Q: What surface of the target does the binder cover? Here are the starting sequences.

Target, a Pseudoalteromonas thioester dehydrase: MNNLTTHPEMLNVTKDEDTVTLLLNVTENISYFQGHFPDAPILAGVVQLDWAVNYAREHFVLTSAEVEEVQVLKFQNVIVPNSLITLRLIQKSPTKVVFEYESDKGSHASGRIVFEGA

Minibinder, 91 residues: SKSRIFAFIKRFKILIRIIFKRVRKYFKAKGLGEDDFFNLIEIVQKAFEKELEELEEKGVSKEELEKIELEIMAAFGLPKEEVKEIYKEVQ

A: It covers a largely hydrophobic patch running from the target's Y32 and F37, across the helix beginning at G45, to the stretch from V67 to F75. Charged residues, including D50, R57 and E66, line one side. All structures and outcomes here are predicted, and none is measured.

Q: What do the binder replacements F27→R and I43→W do?

A: The mutant is far less likely to bind, by the model. F27 originally rests against the target's Y32, and I43 against V67, E69 and V70. No reliable placement emerges afterward, so added charge, added bulk or both could be responsible.

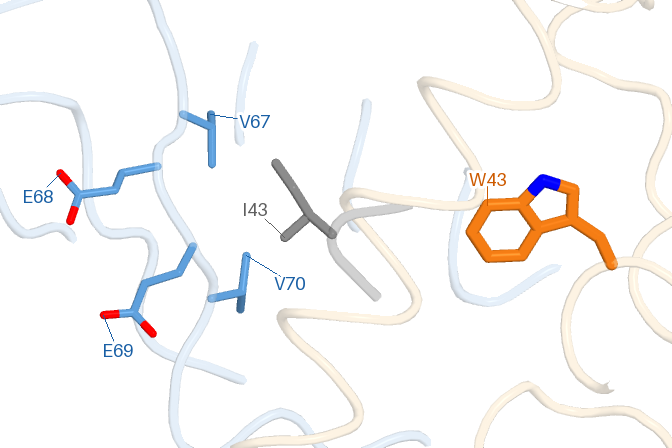
I43→W overlaid on the earlier pose near target V67, E69 and V70, with the old side chain gray, the new orange and the target blue. Only one of the repeated predictions is pictured each time, with dashes for its possible hydrogen bonds; a bond that most other predictions lack is treated as absent in the text.

Q: And F27→K, I43→L and F76→M?

A: They give a far poorer predicted binder, with no dependable pose. Besides altering the same two sites, they remove the F76 ring from against the target's V46. The three effects cannot be separated.

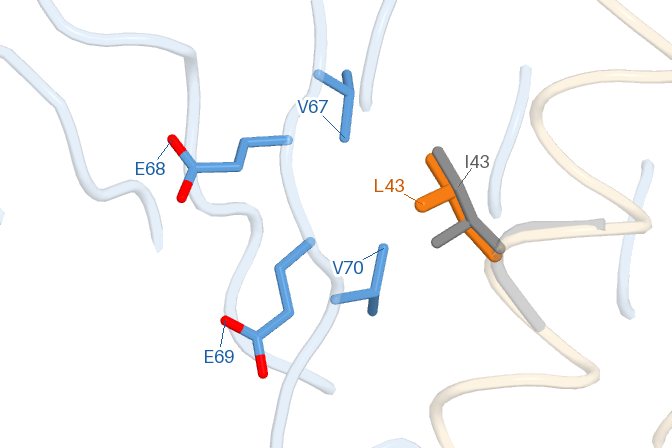
I43→L with target V67, E68, E69 and V70.

Q: What about L40→M with I43→H?

A: Binding is far less likely, by the model, and the arrangement becomes uncertain. L40 normally nestles among the target's L49, D50, V53 and V67. Flexible methionine and polar histidine may fit this surface less well than the branched hydrocarbons they replace.

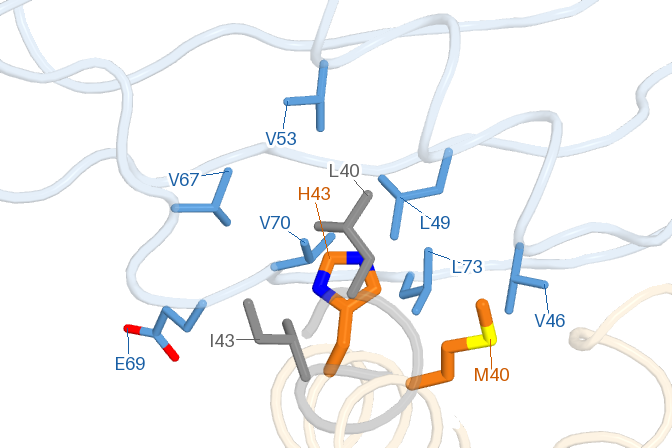
I43→H and L40→M overlaid on the earlier pose near target L49, V53, V67 and V70.

Q: How do F37→S and A75→V fare?

A: This mutant is a far poorer predicted binder and has no convincing placement. Serine presumably cannot fill in for the binder's F37 against target Y32, V46, V47 and D50. Valine may also crowd the spot where A75 hydrogen-bonds, backbone to backbone, with target G45 and V46.

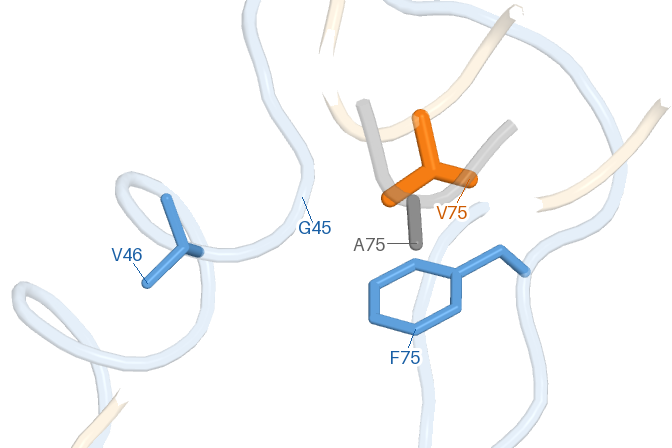
A75→V with target G45, V46 and F75.

Q: Suppose we pair L32→M with L40→N.

A: The model makes binding far less likely, and settles on no pose. L32 sits in a loop against the target's S31 and Y32. Burying polar asparagine in L40's mostly greasy site is a plausible cost, though neither replacement is isolated.

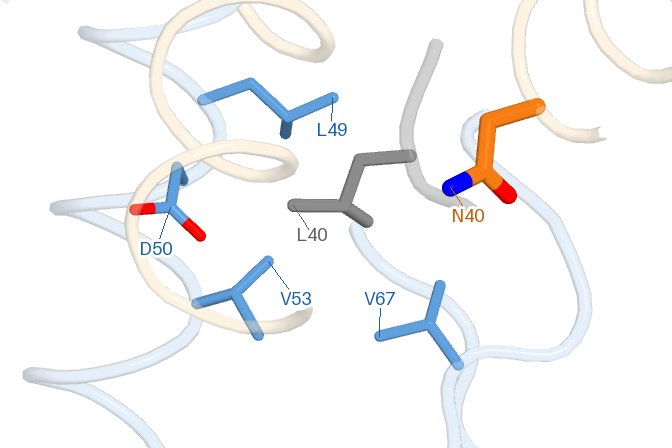
L40→N overlaid on the earlier pose near target L49, D50, V53 and V67.

Q: What does A75→G do alone?

A: It yields a far poorer predicted binder that cannot be placed reliably. Glycine could form the same backbone bonds, but lacks the methyl group that meets the target's F75. It may also loosen the binder's third helix.

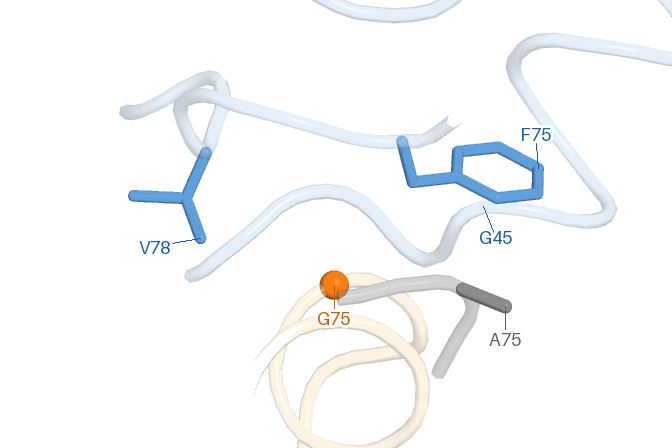
A75→G with target G45, F75 and V78.

Q: And L70→Q with A74→N?

A: This mutant is more likely to bind, by the model, and becomes the best design so far. N74 keeps alanine's backbone bond to target G45 and contact with F75, adding hydrogen bonds to the backbone of F75 and Q76 and packing against V78. Its amide seems the likelier contributor, since neither residue at 70 consistently touches the target.

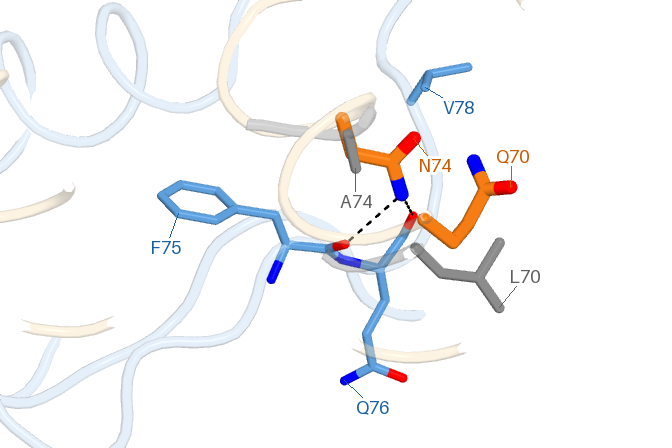
A74→N and L70→Q with target F75, Q76 and V78.

Q: From there, what of N39→R, E71→S and F76→Y?

A: The result is a better predicted binder, and all three carry forward. Where N39 has no lasting contact, R39 forms salt bridges with the target's E66 and E116 and bonds to V67's backbone. S71 trades glutamate's contact with target K74 for packing and a hydrogen bond at F75. Y76 keeps its backbone bond to target H36, but leans on H36 and F37 instead of V46.

Elsewhere, the binder's Y26 gains a bond to Y32's backbone and F27 reaches V46 and V47, while E82 leaves target F37. The credit belongs to the set.

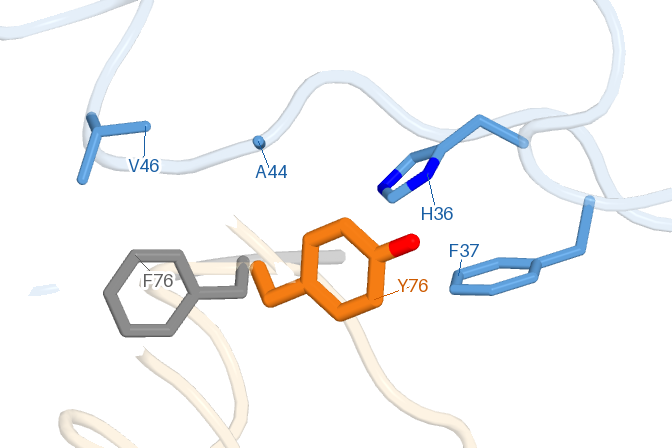
F76→Y with target H36, F37, A44 and V46.

Q: What happens with A47→L?

A: Against the best design so far, it is far less likely to bind, by the model, with no trustworthy pose. A47 only grazes the target's V70, but the gap is probably too small for leucine.

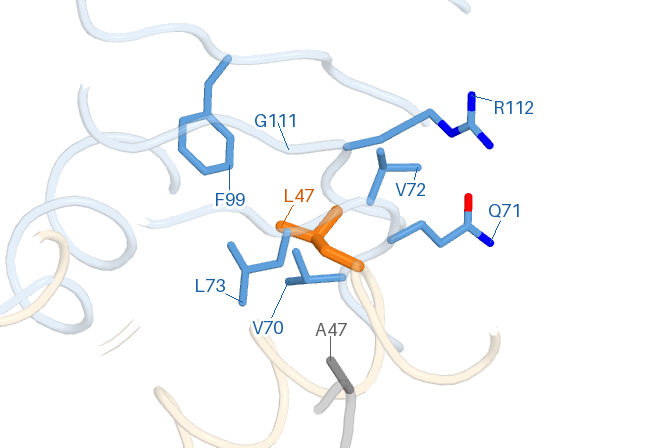
A47→L overlaid on the earlier pose near target V70, Q71, V72 and L73.

Q: How about V23→L, Y26→R and A75→L?

A: They make a far poorer predicted binder. Position 23 still just brushes target V46. R26 meets target F37 but loses tyrosine's packing on H36 and bonds to the backbone of Y32 and Q34. L75 keeps its backbone bonds and adds packing on G45 and V46.

The binder's I41 gains contact with V46, but F27 leaves V47, V44 leaves F75, and R39 loses its bond to V67. Leucine may be wedging the surfaces apart, though the Y26 losses could matter as much.

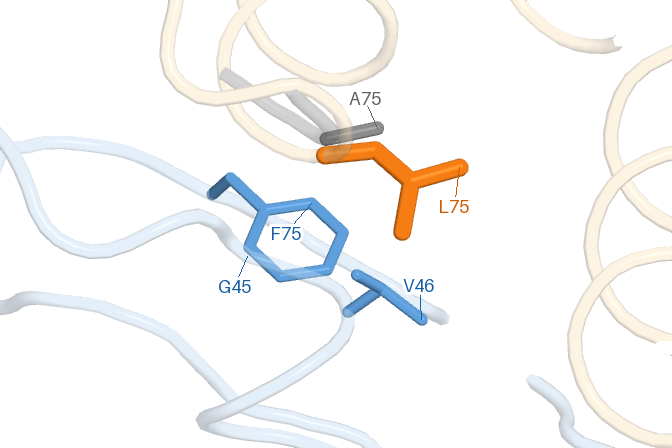
A75→L with target G45, V46 and F75.

Q: And L40→I with G77→L?

A: By the model, binding is far less likely, and no clear pose remains. Isoleucine branches nearer the backbone, which may spoil the fit against target D50, V53 and V67. G77 lies in a loop skimming target F37 and I42, where leucine could hinder the turn.

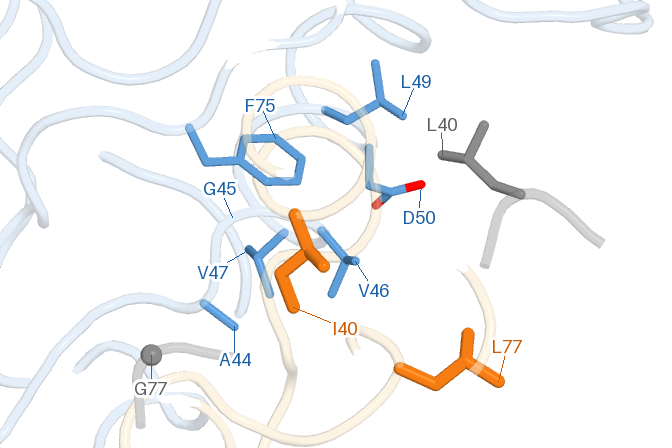
L40→I and G77→L overlaid on the earlier pose near target G45, V46, L49 and D50.

Q: What comes of Y26→L with L40→S?

A: A far poorer predicted binder results, without a reliable placement. Leucine lacks the ring and hydroxyl that Y26 offers the target's Y32, Q34 and H36, and serine would probably leave L40's site underfilled.

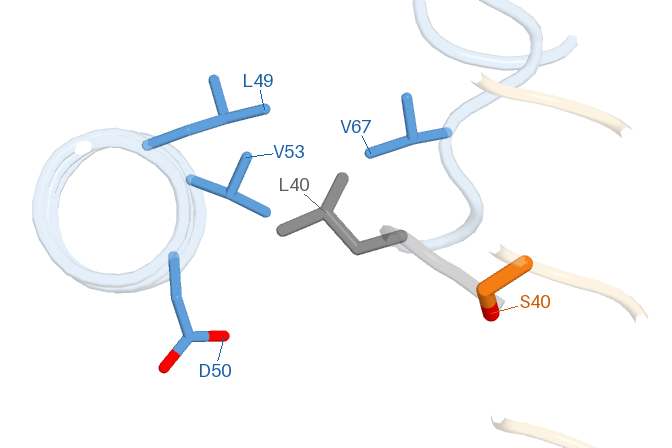
L40→S overlaid on the earlier pose near target L49, D50, V53 and V67.

Q: What about L78→V?

A: This mutant is more likely to bind, by the model, and is now the best design so far. Leucine lightly touches target F37, valine brushes both F37 and I42, and the binder's E82 regains contact with F37. These small shifts do not clearly explain the gain.

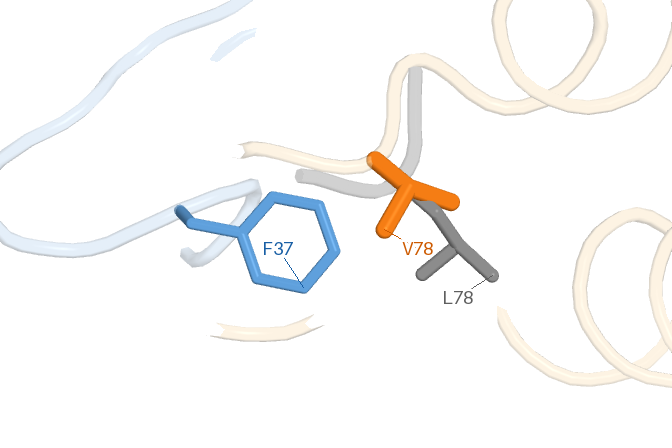
L78→V with target F37.

Q: How do I43→L and S71→T compare with that?

A: Together they give a far poorer predicted binder. The pose moves, and neither new residue keeps steady contact, forfeiting I43's packing on target V67, E69 and V70 and S71's hold on F75. The binder's Y26, F27 and R39 also lose contacts. Branching may matter even between similar side chains.

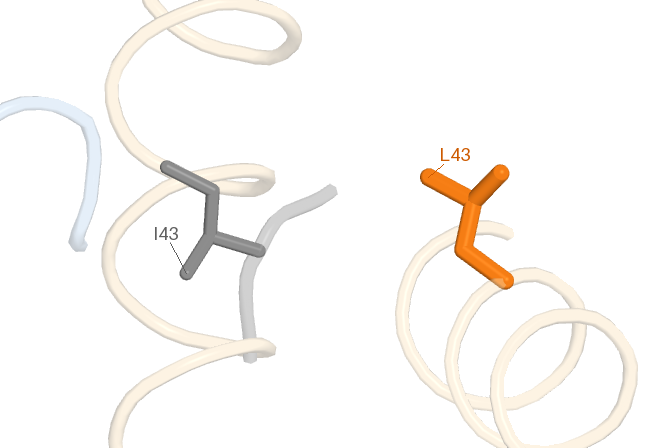
I43→L with the old binder overlaid on the new pose, and no target residue near enough to draw.

Q: And A47→I?

A: It is far less likely to bind, by the model, leaving the pose unresolved. Alanine just reaches the target's V70 and L73. As with leucine, crowding is the likely explanation.

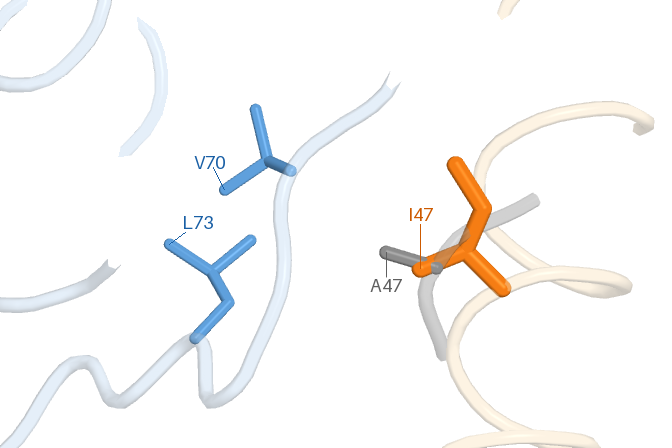
A47→I overlaid on the earlier pose near target V70 and L73.

Q: What does N74→W do?

A: The mutant is a far poorer predicted binder. Tryptophan keeps the bonds to target G45 and Q76 and lies against F75, Q76 and V78. However, the bond to F75's backbone disappears, as does the binder's V44 contact with F75. A compact amide seems to suit this edge better than a large ring.

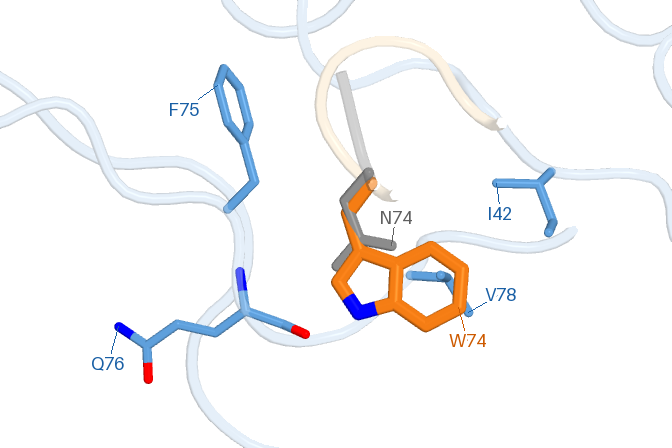
N74→W with target I42, F75, Q76 and V78.

Q: Which design is best overall?

A: The one carrying N39→R, L70→Q, E71→S, A74→N, F76→Y and L78→V. It is a far better predicted binder than the start, with a confidently modelled interface.

Its sequence: SKSRIFAFIKRFKILIRIIFKRVRKYFKAKGLGEDDFFRLIEIVQKAFEKELEELEEKGVSKEELEKIEQSIMNAYGVPKEEVKEIYKEVQ

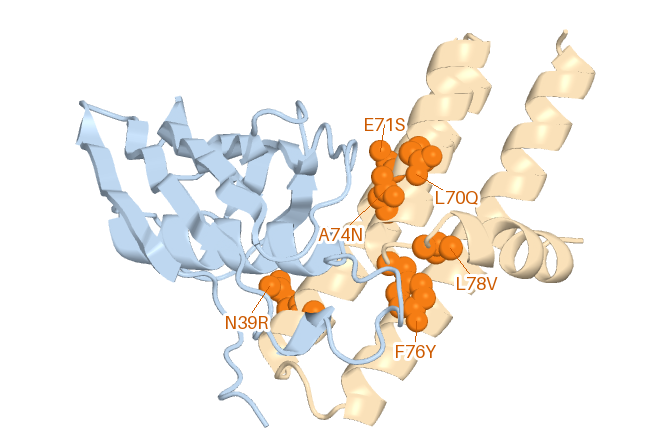
The final complex, with the target pale blue, the binder pale orange and the changed side chains as orange spheres.

Q: So what does this target want from a binder?

A: The predictions favor a hydrophobic center, with the binder's F27, F37, L40, I43, V44 and F48 covering the target's V46, V47, V53, V67, V70 and F75. Around it, they favor polar groups that reach the target's backbone, as Y26, S71 and N74 do, R39 facing the target's E66 and E116, Y76 against its H36 and F37, and valine at binder position 78. Much of this rests on combined replacements or modelled contacts alone.

Single replacements give the clearest warnings: avoid leucine or isoleucine at 47, tryptophan at 74 and glycine at 75. Larger residues at 75, and every replacement tried at 40 or 43, also appear only in far poorer predicted binders. The predictions therefore favor keeping alanine at 47 and 75, leucine at 40 and isoleucine at 43.